The target is a bacterial putative pterin-4-alpha-carbinolamine dehydratase.

Target sequence: MRLADQPLSTHSRQLLTRTEIDPLLADLPAWQLVEIDDVPRLTKSYAFSNFAEALAFTTQVGQLAEAENHHPALLTEWGKVTVSWWTHSLGGVQRNDLIMASRTDRLLETAGH

Starting minibinder sequence: MELLKVEKLGSFVLITFKKDGEYAALLIDADDKRAELYGDDNTVVDVSEDHKSATFSYEPAND

Predicted structure:
């Protein structure tokens, strides 16, 4: 079962370690676990032809985030969007963040590109 | 980096700025006051309590 197809847990409170995350990254191509100020997050950059396409993708991720009430950080630049998922109240990555990362990838599969 | 605007847009805070003369946008959860940008330099953005200003800082890669 693909991570994107799994339901989000409303009671998940367990931070995952790098050892627990690394096997799951096989299902999340080009996502990386990045630690800044002792806070790990899942991060991926997507490339686009221009700013307008980058902004369109940013909007789709924002809509996904609002629908699930779980919000990433989104950095939009000319031709590039960097998406970072983590759970702020826990200070790290939990399984829901991996699910949201997989669902972010799925947006490009259904955007009709 | 040059800050242009900070505004609350529903559940997000939108931070508009210039990076190397190009426009860029950062969206984060409105309940957050800090974002870390992944890149060659570690950049931290701190958002004010009123969601009207932000500051950029660098954390040197000295380890």
């Amino acid at each position: 079962m693909r991570l994107a197809d799994q339901p989000l847990s409303t009671h998940s409170r367990q931070l995952l370690t790098r050892t627990e995350i690394d096997p799951l990254l096989a299902d999340l191509p080009a996502w990386q676990l990045v630690e800044i100020d002792d806070v790990p997050r899942l991060t991926k950059s997507y490339a686009f032809s221009n700013f307008a396409e980058a902004l369109a993708f940013t909007t789709q991720v924002g809509q996904l985030a609002e629908a699930e009430n779980h919000h990433p950080a989104l950095l939009t630049e000319w031709g590039k969007v960097t998406v970072s998922w983590w759970t702020h109240s826990l200070g790290g990555v939990q399984r829901n963040d991996l699910i949201m990362a997989s669902r972010t990838d799925r947006l490009l599969e259904t955007a009709g590109h | 980096m040059e800050l242009l605007k900070v505004e609350k847009l529903g559940s997000f805070v939108l931070i508009t700025f210039k990076k190397d003369g190009e426009y860029a946008a950062l969206l984060i959860d409105a309940d957050d006051k800090r974002a870390e940008l992944y890149g060659d330099d570690n950049t931290v953005v701190d958002v004010s309590e009123d969601h009207k200003s932000a500051t950029f800082s660098y954390e040197p890669a000295n380890d």

All structures and outcomes here are computed predictions rather than measurements, and real binding may differ.

The first round makes the swap Phe17Trp in the binder's second strand, where the phenylalanine rests against the target's Leu75. Predicted affinity falls steeply, and the variant has no reliable placement on the target. Tryptophan keeps the aromatic character, so the likely difficulty is fitting its larger ring system into the same space. The starting sequence remains the working design.

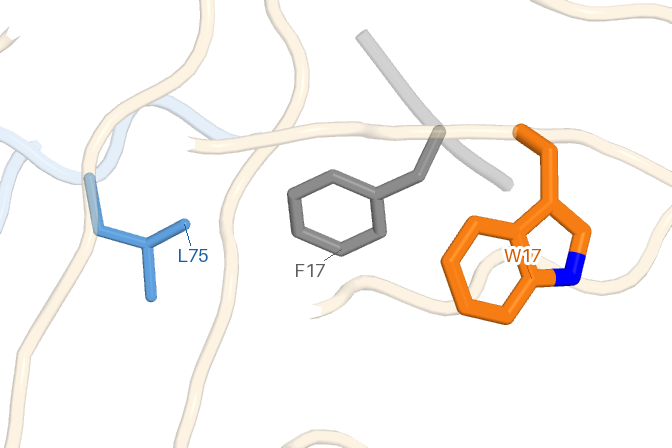
Phe17Trp overlaid on the earlier pose, with the old side chain in gray, the new one in orange and the target's Leu75 in blue. Here and below, any dashes link polar atoms that lie close in one sampled model; the text follows the consensus of the predictions, so the two can differ.

Round two pairs Glu36Leu, in the binder's fourth strand, with Tyr38Met in the following loop. The glutamate lies near the like-charged Asp37 of the target, and the tyrosine contacts target residues Val34 and Thr43. The pair scores far below the working design and yields no dependable complex. Any relief of charge repulsion is apparently outweighed, though the cost cannot be assigned to either swap.

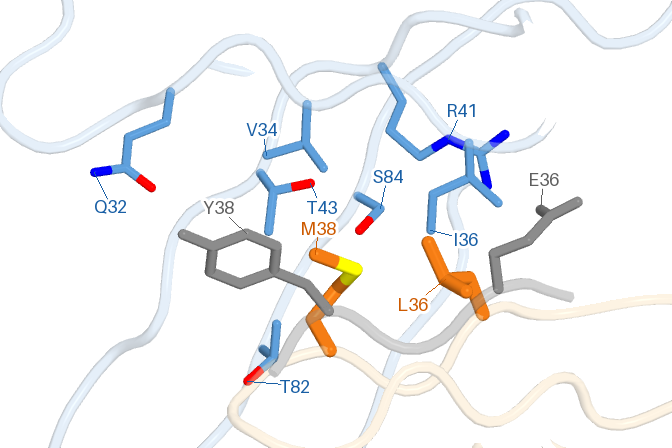
Glu36Leu and Tyr38Met among target residues including Val34, Ile36, Arg41 and Thr43.

Round three combines Leu27Ile and Leu37Met. The binder's Leu27, in the third strand, meets the target's Leu74 through both a backbone hydrogen bond and side-chain packing, while its loop residue Leu37 leans on the target's Leu75. The combination is predicted to be deleterious, and the binding geometry becomes uncertain. Both replacements are hydrophobic, which suggests that shape matters at one or both sites.

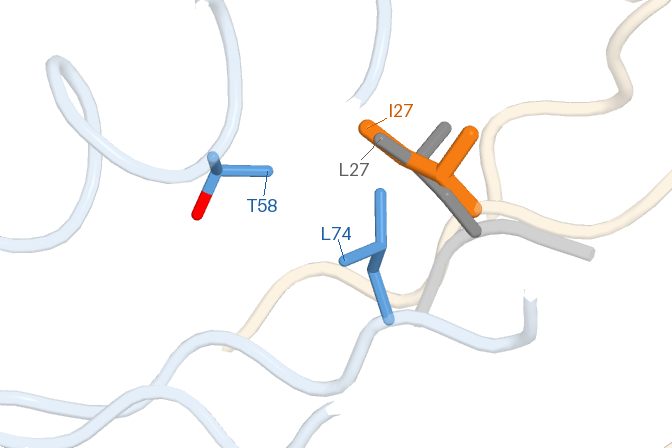
Leu27Ile beside the target's Thr58 and Leu74.

In round four, Asp32Asn alters a binder loop residue that hydrogen bonds to the target's His88. The swap is predicted to diminish binding greatly, and no trustworthy bound structure emerges. Asparagine is nearly the same size as aspartate, but it lacks the charge and replaces an acceptor oxygen with a donor group. The histidine may therefore need a carboxylate partner.

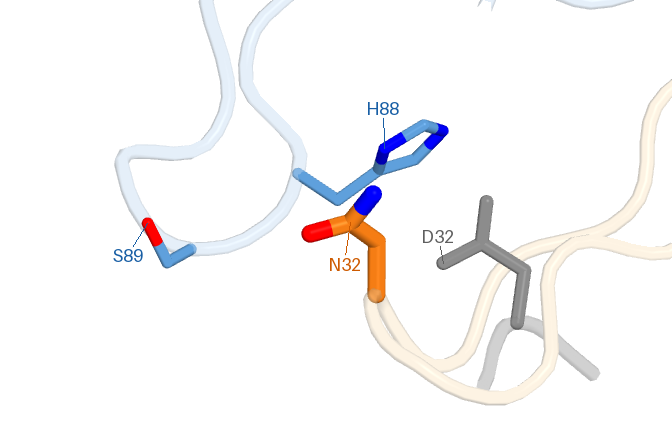
Asp32Asn overlaid on the earlier pose, near the target's His88 and Ser89.

Round five changes neighbors in the binder's third strand, with Leu26Trp and Leu27Ala. The first leucine touches the target's Leu75, and the second pairs with the target's Leu74. Predicted affinity drops sharply, leaving the binder's position unresolved. Crowding by tryptophan or a cavity left by alanine could each disturb the strand pairing, and this round cannot separate them.

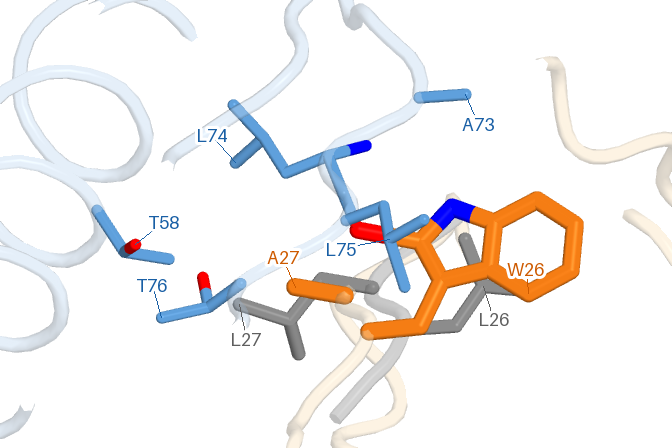
Leu26Trp and Leu27Ala with the target's Thr58 and the stretch from Ala73 to Thr76.

Round six reverses a charge with Glu59Lys, at a binder loop position close to the target's acidic Asp37. The variant scores below the working design and has no well-defined binding mode. Simple electrostatics would favor lysine here, so the contacts do not explain the result.

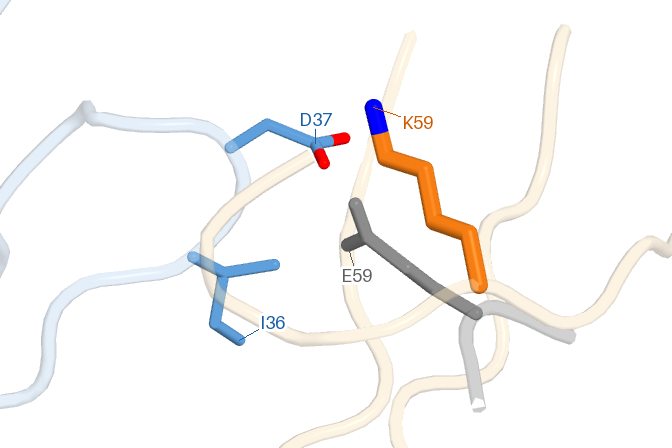
Glu59Lys overlaid on the earlier pose, near the target's Ile36 and Asp37.

Round seven brings Ser11Ala and Phe12Asp. The binder's loop serine hydrogen bonds to the target's Glu66 and touches its His71. The phenylalanine, in the second strand, covers target residues Gly62, Ala65, Glu66, His71 and Pro72. The pair is predicted to be strongly deleterious, with no credible docked arrangement. Placing a short acid on this patch, beside a glutamate, plausibly sacrifices packing and adds repulsion, although the alanine may also contribute.

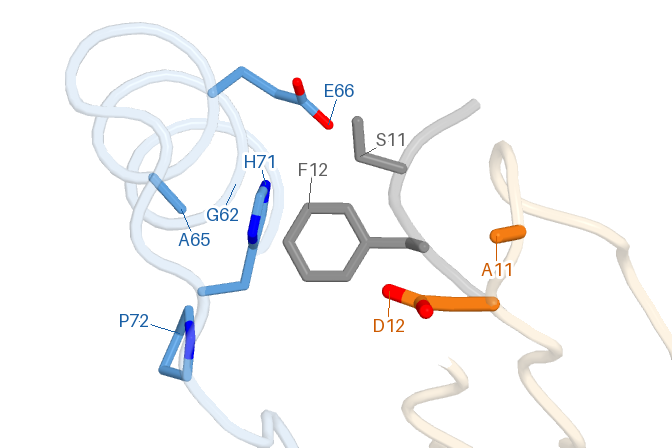
Ser11Ala and Phe12Asp overlaid on the earlier pose, with the target's Gly62, Ala65, Glu66, His71 and Pro72.

Round eight tests Leu37Val alone, at the binder loop position that leans on the target's Leu75. Predicted affinity falls, and the complex is too uncertain for new contacts to be read. Valine is shorter and branches closer to the backbone, so it may fail to reach the surface that leucine covers.

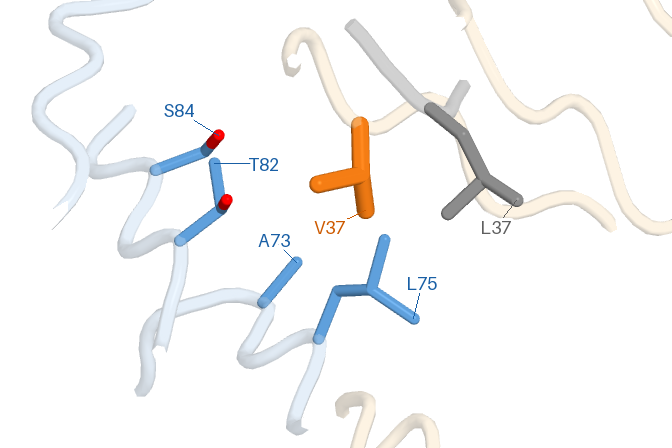
Leu37Val with the target's Ala73, Leu75, Thr82 and Ser84.

In round nine, Ala24Val enlarges a residue of the binder's third strand that only grazes the target's Thr76 and Glu77. It scores far below the working design, without a settled position on the target. Branching next to the backbone might interfere with the adjacent strand pairing, but the alanine's sparse contacts do little to explain so large an effect.

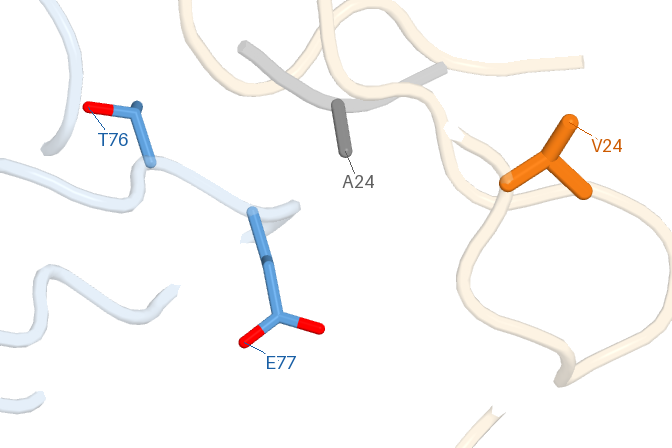
Ala24Val overlaid on the earlier pose, next to the target's Thr76 and Glu77.

Round ten makes Lys19Asn in the binder's second strand, where the lysine forms a salt bridge with the target's Glu77. The swap is predicted to diminish binding severely, and no reliable complex results. Asparagine has neither the charge nor the reach of lysine, so loss of the ion pair is a reasonable explanation in this setting.

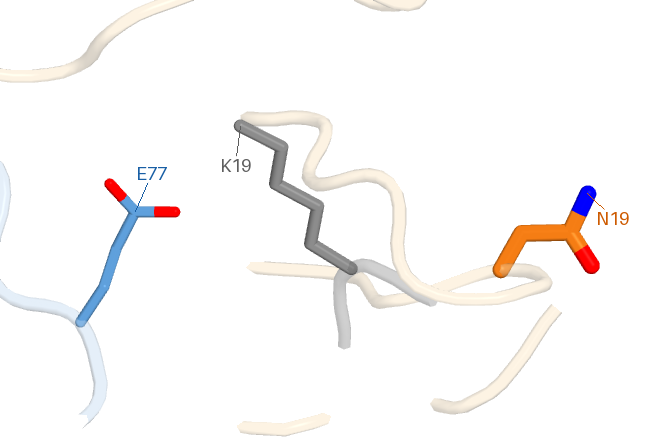
Lys19Asn overlaid on the earlier pose, opposite the target's Glu77.

Round eleven applies Tyr38Pro to the binder loop residue that contacts the target's Val34 and Thr43. Predicted affinity rises. The proline settles against different target residues, Leu75 and Thr82. Its compact ring probably suits this strand surface, and its restricted backbone may help hold the loop in shape. This variant becomes the working design.

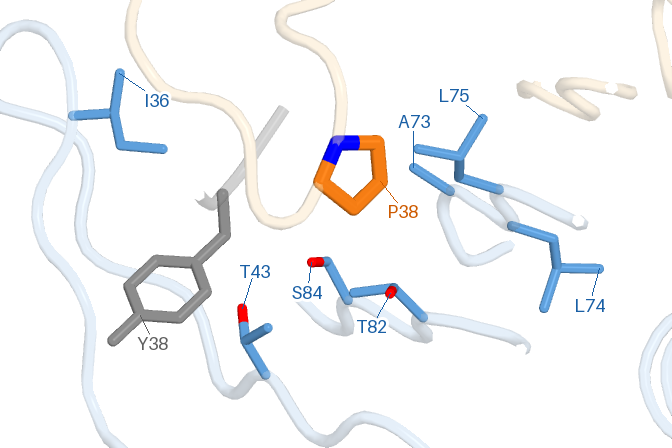
Tyr38Pro among target residues including Thr43, Leu75 and Thr82.

Round twelve adds Asp41Pro and Asp63Asn, at binder loop positions that have no consistent contact with the target. The pair is predicted to be beneficial, and both swaps are carried forward. The new proline lies against the target's Ile36, the terminal asparagine still has no steady partner, and the binder's Leu37 loses its contact with the target's Leu75. The added nonpolar contact is a plausible cause, but so is the removal of negative charge, and neither swap is tested alone.

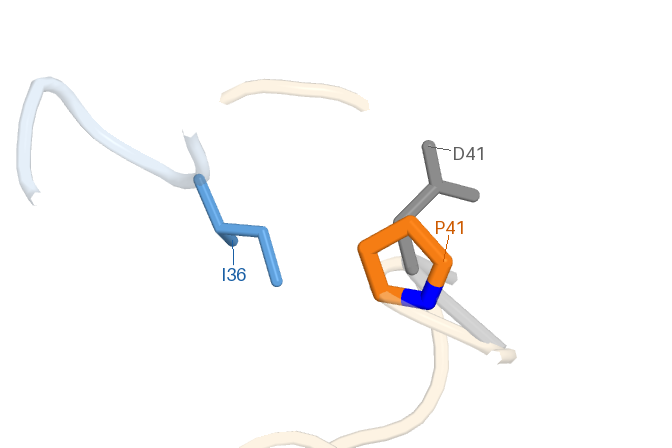
Asp41Pro beside the target's Ile36.

Round thirteen removes a side chain with Ser11Gly. In the working design, this binder serine touches the target's His71 and hydrogen bonds to the target's Glu66 through both backbone and hydroxyl. The swap is predicted to boost binding and is kept. Glycine retains the backbone bond, and the binder's Phe12 now reaches the target's Leu74. Meanwhile, binder Ile28 leaves target Ala73, and binder Asp29 loses its hydrogen bond to target His71. Glycine's conformational freedom may let the loop seat the neighboring phenylalanine more snugly.

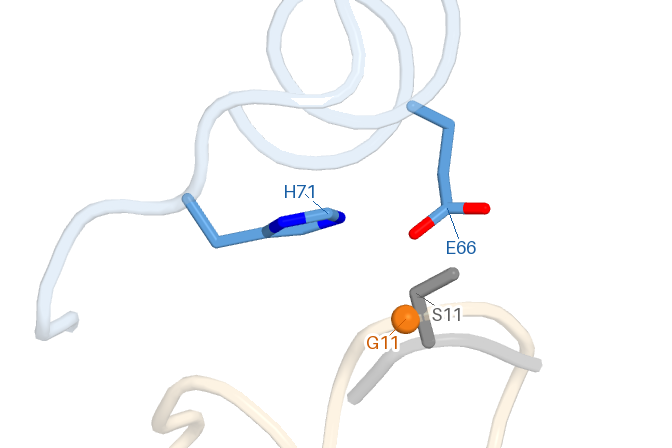
Ser11Gly with the target's Glu66 and His71.

In round fourteen, Tyr23Ile changes a residue of the binder's third strand that only skims the target's Phe51, Thr76, Glu77 and Trp78. The variant scores above the working design and replaces it. Isoleucine packs against the target's Phe51, and the binder's Ile28 regains the target's Ala73. A branched aliphatic residue is well suited to a strand, and here it seems to turn a glancing approach into a useful hydrophobic contact.

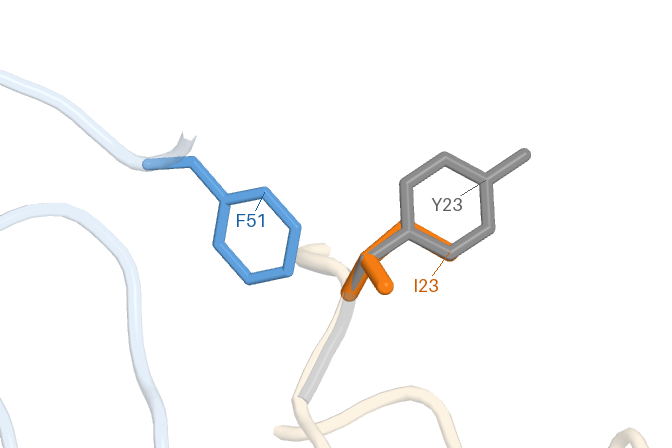
Tyr23Ile next to the target's Phe51.

Round fifteen couples Glu36Arg with Asn42Asp. The binder's Glu36 by now touches the target's Ile36 and forms a salt bridge with its Arg41, while still lying near its Asp37. The binder's loop residue Asn42 has no regular partner. Predicted affinity rises, and both swaps join the working design. Arginine lies along the target's Asp37 and forms a salt bridge with it, giving up the glutamate's other contacts, while the new aspartate stays unengaged. Turning repulsion into attraction is a likely reason, though the two swaps are not separated.

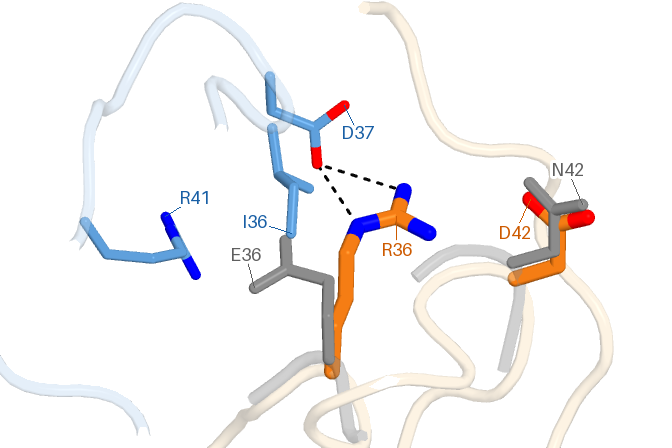
Glu36Arg and Asn42Asp with the target's Ile36, Asp37 and Arg41.

Round sixteen tries Phe12Gln, where the binder's aromatic ring covers target residues Gly62, Ala65, His71, Pro72 and Leu74. The swap is predicted to be neutral and is not adopted. Glutamine hydrogen bonds to the target's Gly62 backbone and Glu66, and rests against its Glu66 and His71. Binder Asp29 recovers its bond to target His71, binder Pro38 takes over from Leu27 in packing against target Leu74, and binder Arg36 loses its packing against target Asp37. New polar bonds appear to offset the lost nonpolar contact, so this site can accept a neutral polar residue of sufficient length.

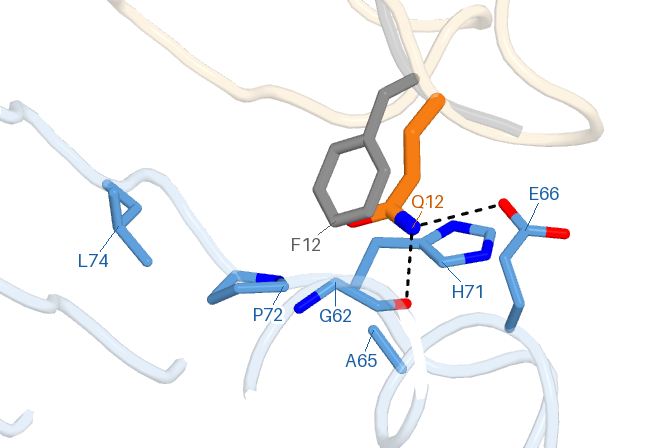
Phe12Gln with the target's Gly62, Ala65, Glu66, His71, Pro72 and Leu74.

Round seventeen makes Ala24Tyr, at the binder strand position that lightly brushes the target's Thr76 and Glu77. The variant scores about level with the working design, so alanine stays. Tyrosine lies against the target's Leu75 and Glu77, and binder Leu26 also engages that leucine. In exchange, binder Lys19 loses its salt bridge, and binder Ile28 and Leu37 lose their contacts with target Ala73 and Leu75, the latter having re-formed since round twelve. Gains and losses seem to cancel. Bulk alone is thus unlikely to explain the earlier valine result, although that swap was made in a different background.

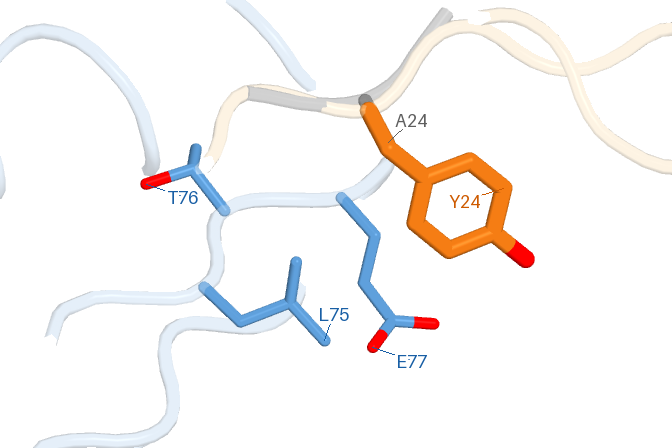
Ala24Tyr beside the target's Leu75, Thr76 and Glu77.

Round eighteen joins Leu26Glu, in the binder's third strand, with Gly39Pro in a loop. At this stage the leucine makes only marginal contact with the target's Leu74 and Leu75, as does the glycine with the target's Thr82. The pair is predicted to be highly deleterious, gives no dependable complex and is set aside. A charge beside nonpolar side chains could be costly, as could a rigid residue where the loop may need flexibility.

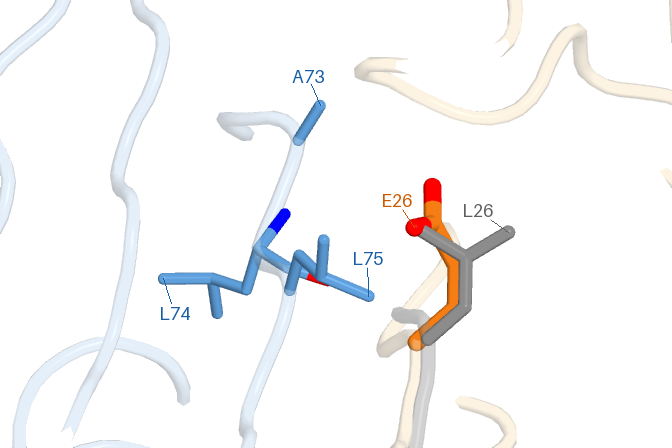
Leu26Glu near the target's Ala73, Leu74 and Leu75.

The best of the series is the working design from round fifteen, which scores far above the start. It carries Ser11Gly, Tyr23Ile, Glu36Arg, Tyr38Pro, Asp41Pro, Asn42Asp and Asp63Asn, and its interface is predicted with confidence.

Final sequence: MELLKVEKLGGFVLITFKKDGEIAALLIDADDKRARLPGDPDTVVDVSEDHKSATFSYEPANN

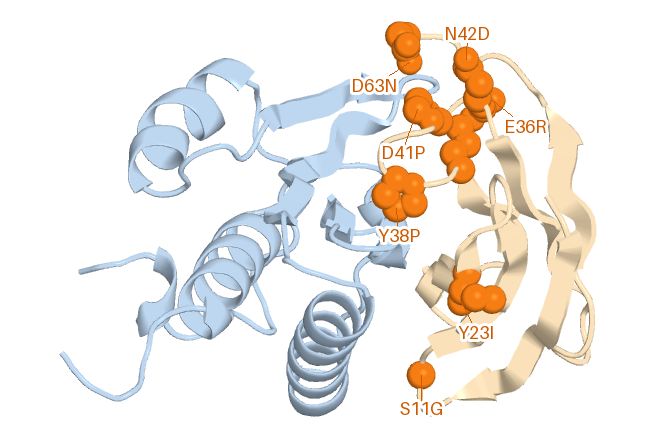
The whole final complex, with the target in pale blue, the binder in pale orange and the side chains that differ from the start as orange spheres.

For this target, the predictions favor a binder that pairs a strand with the target's own, joining the backbones of binder Ala25 and Leu27 to target Thr76 and Leu74. Well-fitted nonpolar side chains surround that pairing. The binder's Phe17, Leu37 and Pro38 gather on target Leu75, its Ile28 meets target Ala73, its Ile23 meets target Phe51, and its Pro41 reaches target Ile36. Beside the target's helix, glycine is preferred to serine at binder position 11, and position 12 does about equally well with phenylalanine or glutamine.

Around this core, the predictions favor complementary polar partners: binder Lys19 for target Glu77, binder Asp32 for target His88 and, on the evidence of a paired swap, binder Arg36 for target Asp37. They disfavor asparagine at binder position 19 or 32, tryptophan at 17, valine at 24 or 37, and lysine at 59. Acids at binder positions 12 and 26 and replacements for its Leu27 also look best avoided, though each appears only alongside another swap.